The target was a protein from the PVC group of bacteria that contains a pyruvate/ketoisovalerate oxidoreductase catalytic domain. Its site combined a hydrophobic patch, formed by strands and helices, with polar and charged loops.

Target sequence: MKTQMVNVKIAGLGGMGVLTATRILAEVFFRRGLDVKKAEVHGMSQRGGSVCSDVRAGEKVFSPMIPAGGTDFLVLFQDDQLPLYEADCSPRTVILRASTLDQSALANKRALNSAMIGMLSREFADVPAEDWRAVIRDTFPAKLLDANLSAFELGRSHAR

Starting nanobody sequence: QVQLQESGGGLVQAGGSLRLSCAASGTILRNNAVGWYRQAPGKERELVAGIIFLGITEYADSVKGRFTISRDNAKNTVYLQMNSLKPEDTAVYYCAVDTSENRYFTLDQDYWGQGTQVTVSS

Predicted starting complex, target first:
Amino acid sequence: MKTQMVNVKIAGLGGMGVLTATRILAEVFFRRGLDVKKAEVHGMSQRGGSVCSDVRAGEKVFSPMIPAGGTDFLVLFQDDQLPLYEADCSPRTVILRASTLDQSALANKRALNSAMIGMLSREFADVPAEDWRAVIRDTFPAKLLDANLSAFELGRSHAR
Amino acid sequence: QVQLQESGGGLVQAGGSLRLSCAASGTILRNNAVGWYRQAPGKERELVAGIIFLGITEYADSVKGRFTISRDNAKNTVYLQMNSLKPEDTAVYYCAVDTSENRYFTLDQDYWGQGTQVTVSS
């Protein structure tokens, strides 16, 4: 599996925590010993602008940019952003949508990013849940840990 | 000398469940793409489920939602949990390992097990 690679696109709007979710994902893969590259594409800096970030991980990653049709997982924080990324997807792309989650169960709405990481984590069966929890604990200050860890569990327990 | 050993097959009533196991020595199952294939009498061998890098899985449409592939890296074993079995699931089931650089499961696999019979009665 020397050339195997996973391509994850995380997309939403500014302020939804897309970049923090990207950092968590990249760090989990990095701790597993993978080569990881990120590419961040910021739309407007204003509230409501489109935000997209690519994470590529594998044994060797030469470019941070996902090729056209090359997205394995699309983590979509806001459904109306999907058309912007259709060319990056293929029929095999797995799309994970924040809109499918019971967001009323979040203790803190700002923890949606950790819930989306929870949902995504199920797609990587070789990566133990504790690896994700460890990175979350290292990412958030102590006062935010309970909300983000419970959000992670909410996303991970999500029925498809 | 890589040897793959399937187990867990047998006779089961429609609607029942079976769990197949594929075991090997060493690390071949945790380091490589592992697939479960099946072959019914008179038919071509077909992919049923696959597990690859990071534990990412793939399923044939005919088994989605009913079958689950998993890997226990500590035991160097790959499983196929088969629920809601139907008579059309009757086949010899094979595990196979692809040591190539490709992610995609084909019929041209590097190593095959001997197979285990699954028979689902109506």

All structures and binding outcomes were computed rather than measured. Residues are numbered sequentially along each chain, not by an antibody scheme.

The starting binder relied mainly on CDR2, whose F53, L54 and I56 covered the patch, including target V6, F29, L34, F73 and F124. Around it, binder E58 and R71 formed salt bridges with target R92 and D126, respectively, and Y104 of CDR3 rested against target R92.

The first variant, S100->M in CDR3, ranked far lower than the start. The serine had made no steady target contact and the variant could not be placed with confidence, so contacts did not explain the drop.

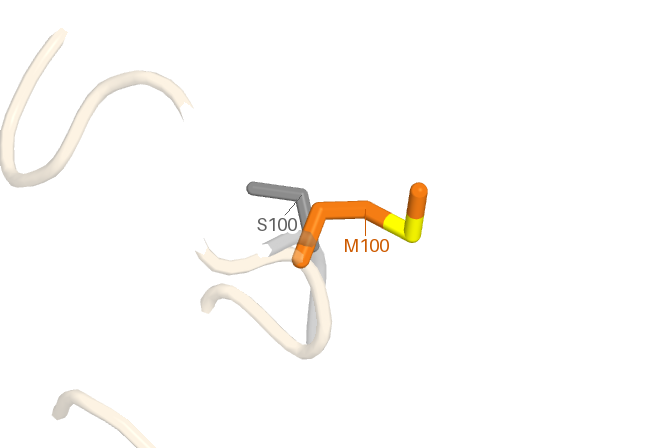
S100->M overlaid on the earlier pose, with the old side chain gray and the new one orange; target residues, blue in close-ups, are too distant to appear here. Only one of the repeated predictions is pictured each time, with dashes for its possible hydrogen bonds; the text goes by what most predictions agree on, which may be fewer bonds.

F53->L in CDR2 also ranked far lower. The phenylalanine had lain against target Q4, M5, V6, L34 and G58, whereas leucine gave no reliable pose. A smaller, branched side chain probably could not cover this surface as a flat ring did.

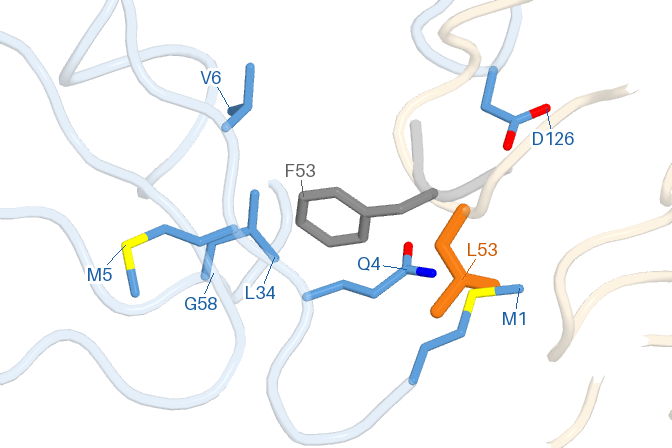
F53->L overlaid on the earlier pose, beside target Q4, M5, V6, L34 and G58.

Next door, L54->F sent the design far down the ranking. The leucine had nestled among target F29, L34 and F124 while its backbone hydrogen-bonded to those of A125 and D126. The variant's binding mode was uncertain, but a ring may have fitted this hydrophobic recess poorly.

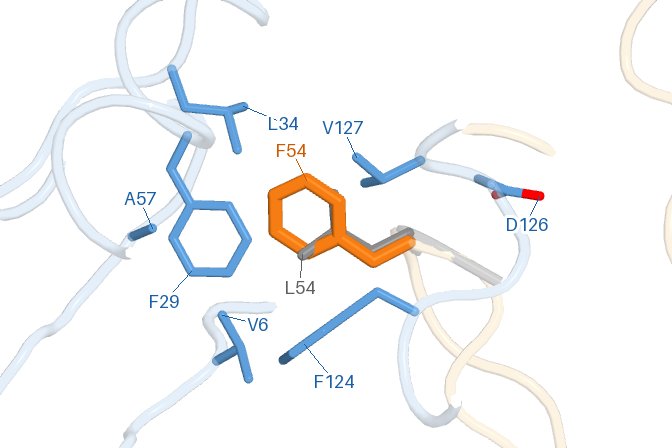
L54->F among target V6, F29, L34, F124 and V127.

With R103->Y in CDR3, the design ranked lower. The arginine had no persistent partner in the starting complex, and the tyrosine variant had no dependable placement, leaving the cause unclear.

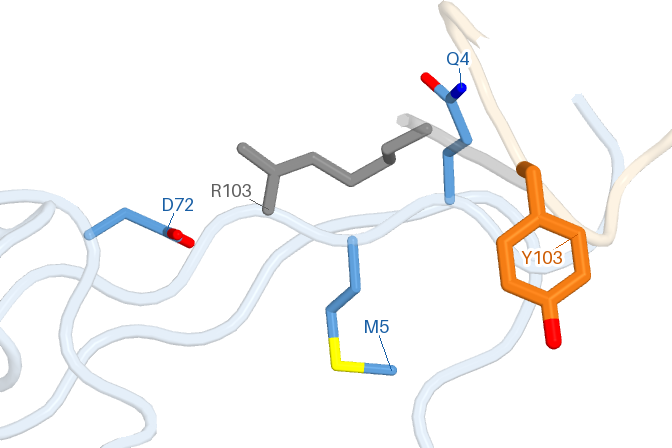
R103->Y overlaid on the earlier pose, near target Q4, M5 and D72.

A variant combining F53->I, L54->F and G55->E ranked far lower. It altered two packing residues and the glycine whose backbone had hydrogen-bonded to target D126, and no convincing complex emerged. Glutamate might have been repelled by that aspartate, although L54->F had already been damaging alone.

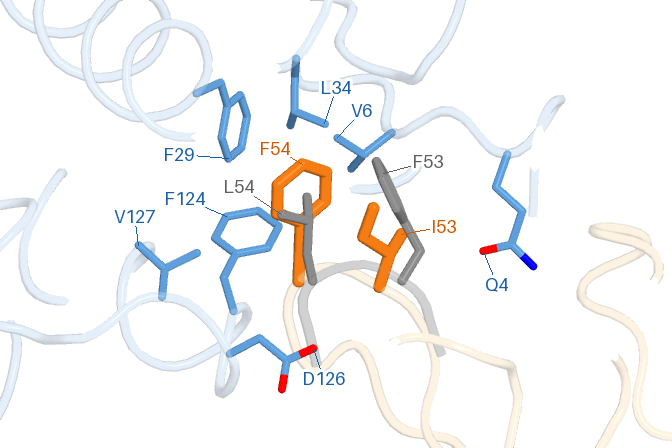
L54->F and F53->I overlaid on the earlier pose, with target Q4, V6, F29, L34 and F124.

Together, I52->F, I56->R and E101->D likewise ranked far lower. Originally, binder I52 had grazed target D126, I56 had packed against V6, F73 and F124, and E101 had made a backbone hydrogen bond with T3. The new contacts could not be established. Placing a charged arginine on the hydrophobic patch was a plausible cost, but no variant isolated it.

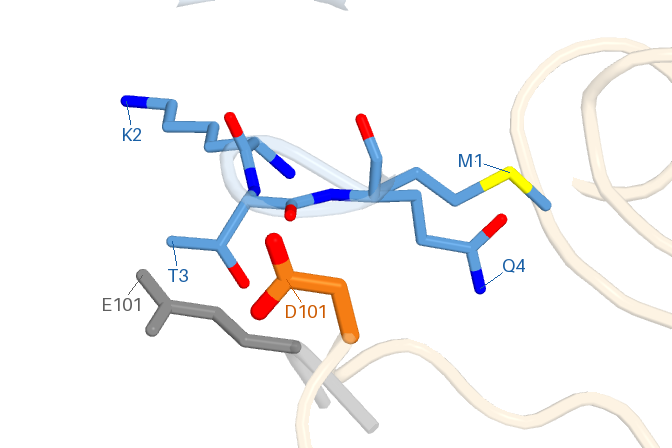
E101->D overlaid on the earlier pose, beside target M1, K2, T3 and Q4.

E101->Y in CDR3 ranked higher and replaced the start as the running best. Instead of the glutamate's hydrogen bond to target T3, the tyrosine packed against T3 and Q4. Elsewhere, binder N31 gained a backbone hydrogen bond with target Q4, while binder F53 lost contact with L34. The broad ring probably suited the target's N-terminal stretch, since even polar residues offer carbon surfaces for packing.

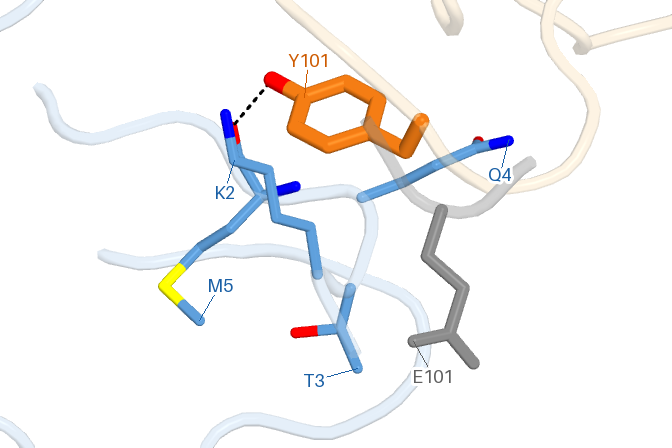
E101->Y beside target K2, T3, Q4 and M5.

On this background, I52->R ranked far lower. The isoleucine had only brushed target D126, and the arginine variant lacked a trustworthy pose. So marginal a contact did little to explain so large a loss.

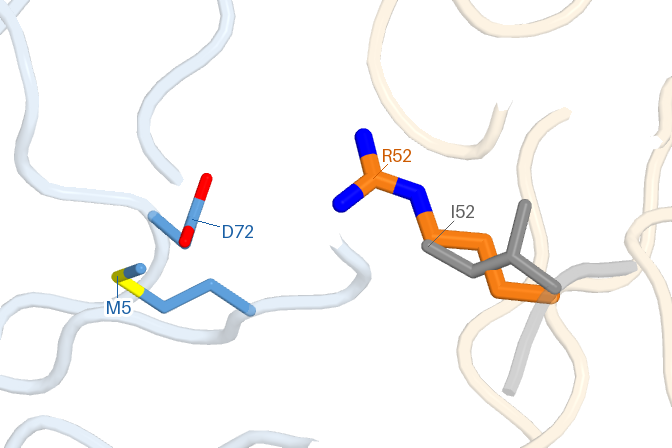
I52->R overlaid on the earlier pose, near target M5 and D72.

The combination of N32->D, I52->P and Y101->W ranked far below the running best. Binder N32, in CDR1, and I52 had made only glancing contact with target Q4 and D126, respectively, while Y101 had lain along T3 and Q4. No clear binding mode remained. Proline might have distorted the base of CDR2, or tryptophan might have been too bulky, but the effects could not be separated.

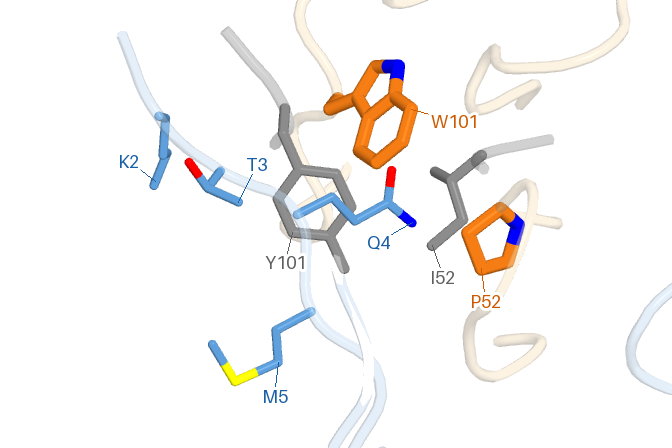
Y101->W and I52->P with target K2, T3, Q4 and M5.

The combination of I52->R, E58->F and F105->W ranked far higher, and all three mutations joined Y101 in the running best. Binder R52 formed a salt bridge with target D72 and a hydrogen bond to the backbone of M5. F58 made no steady contact, giving up the glutamate's salt bridge with target R92, but W105 packed against R92, which F105 had not done. Binder F53 regained target L34, binder R103 lost a salt bridge it had by then formed with D72, and binder L54 lost a hydrogen bond to D126 while keeping its backbone pairing.

Since I52->R alone had ranked far lower on the same background, the reversal depended on one or both of its companions. Tryptophan offers a broad face for an arginine to lie against, and removing E58 may have freed R52 from a competing negative charge, but neither explanation was tested separately.

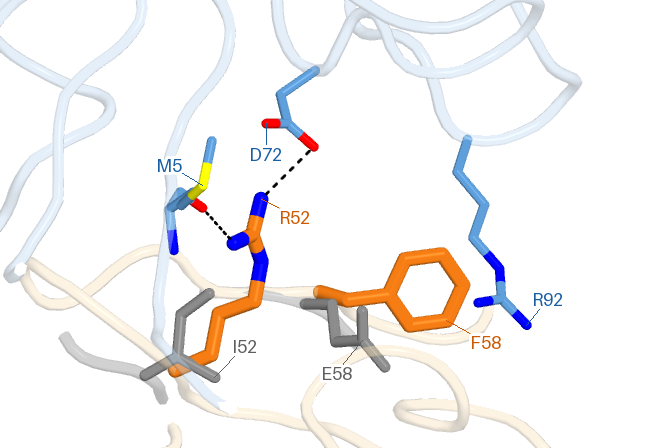
I52->R and E58->F with target M5, D72 and R92.

L54->W ranked far lower than the new running best. The leucine had been touching target V6, F29, L34 and F124, and with tryptophan the binder could not be positioned reliably. The double ring was probably too large for that recess.

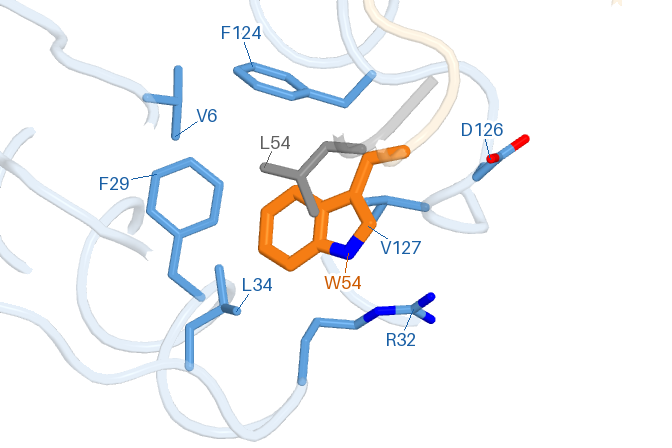
L54->W among target V6, F29, R32, L34 and F124.

A far lower ranking also followed R52->K. The arginine had reached both target D72 and the backbone of M5, whereas the lysine variant's placement was uncertain. Positive charge alone seemed insufficient, perhaps because lysine is shorter and lacks arginine's flat array of hydrogen-bond donors.

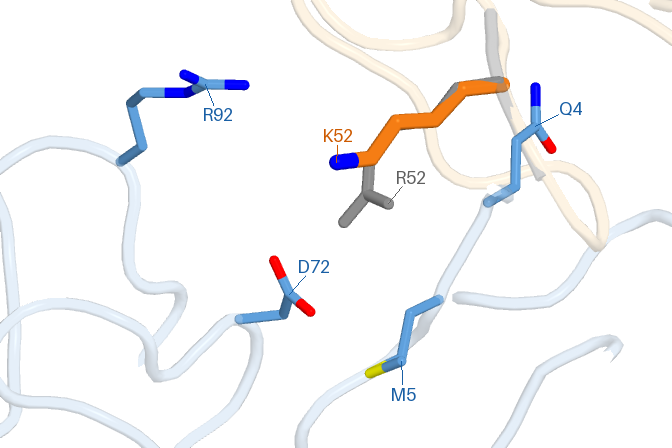
R52->K near target Q4, M5, D72 and R92.

L54->F, now made on the updated background, again ranked far lower. This time the complex could be interpreted: the ring kept the leucine's packing partners and backbone bonds, and added target V127. However, binder F53 lost contact with target V6, and framework R71 lost its salt bridge with D126. The extra bulk may have shifted neighboring residues, so that more contact at one position made a poorer fit overall.

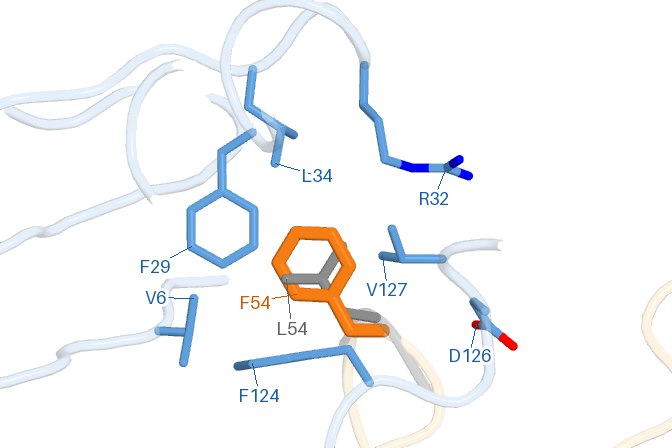
L54->F among target V6, F29, L34, F124, D126 and V127.

F53->Y ranked higher and was carried forward. The tyrosine kept the packing against target Q4, M5 and G58, but not V6 or L34. Binder R52 lost its hydrogen bond to target M5, and binder R71 its salt bridge with D126. These losses did not explain the gain, although a hydroxyl-bearing ring may have suited the polar edge of the patch.

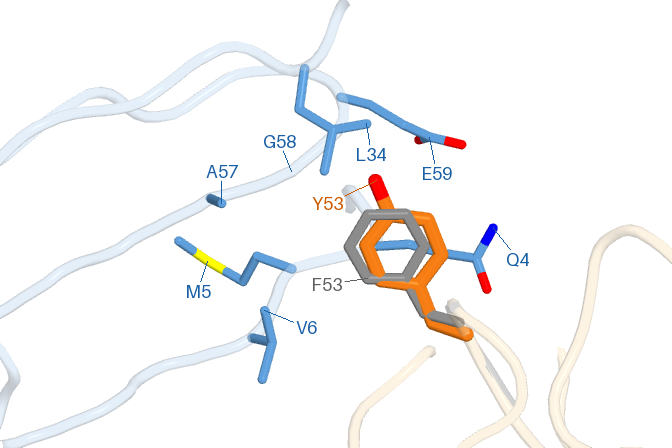
F53->Y beside target Q4, M5, V6, L34, G58 and E59.

With L54->Y, the design ranked far lower. Leucine's fit against target V6, F29, L34 and F124 gave way to an unresolved binding mode. Like the other aromatics tried here, tyrosine was probably too bulky, and burying its hydroxyl could have added a penalty.

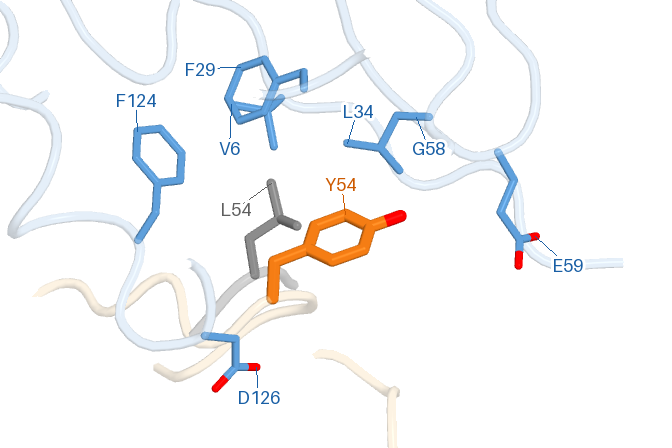
L54->Y among target V6, F29, L34, F124 and D126.

A variant carrying R52->Y, L54->Y and G55->A ranked far lower too, leaving the running best unchanged. It removed the charge paired with target D72, enlarged the residue in the recess and added a methyl group beside target D126. No credible pose resulted, and because L54->Y was costly alone, the effects of the other two mutations remained unknown.

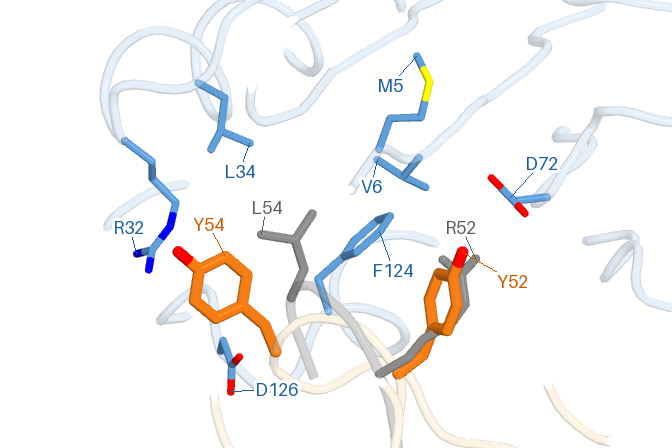
L54->Y and R52->Y overlaid on the earlier pose, with target M5, V6, L34, D72 and F124.

The best design overall carried I52->R, F53->Y, E58->F, E101->Y and F105->W. It ranked far higher than the start and had a confidently predicted interface.

Final sequence: QVQLQESGGGLVQAGGSLRLSCAASGTILRNNAVGWYRQAPGKERELVAGIRYLGITFYADSVKGRFTISRDNAKNTVYLQMNSLKPEDTAVYYCAVDTSYNRYWTLDQDYWGQGTQVTVSS

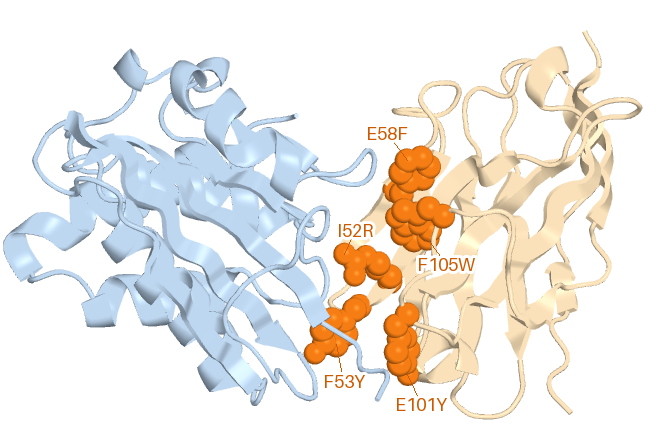
The final complex, with the target pale blue, the binder pale orange and the side chains that differ from the start as orange spheres.

For this target, the predictions favored a closely fitted CDR2 core: binder L54 against target V6, F29, L34 and F124, binder I56 against V6, F73 and F124, and the backbone of L54 and G55 hydrogen-bonded to the target loop containing A125 and D126. Beside that core, they favored tyrosines at binder positions 53 and 101, lying along the target's N-terminal stretch. At the charged edge, they favored binder R52 opposite target D72, though only in the company of F58 and W105, with binder Y104 and W105 packed against target R92. The changes to avoid, judged by predicted binding, were an aromatic at 54, leucine in place of the ring at 53 and lysine at 52, along with S100->M and R103->Y, which were costly even though the replaced residues had no steady target contact.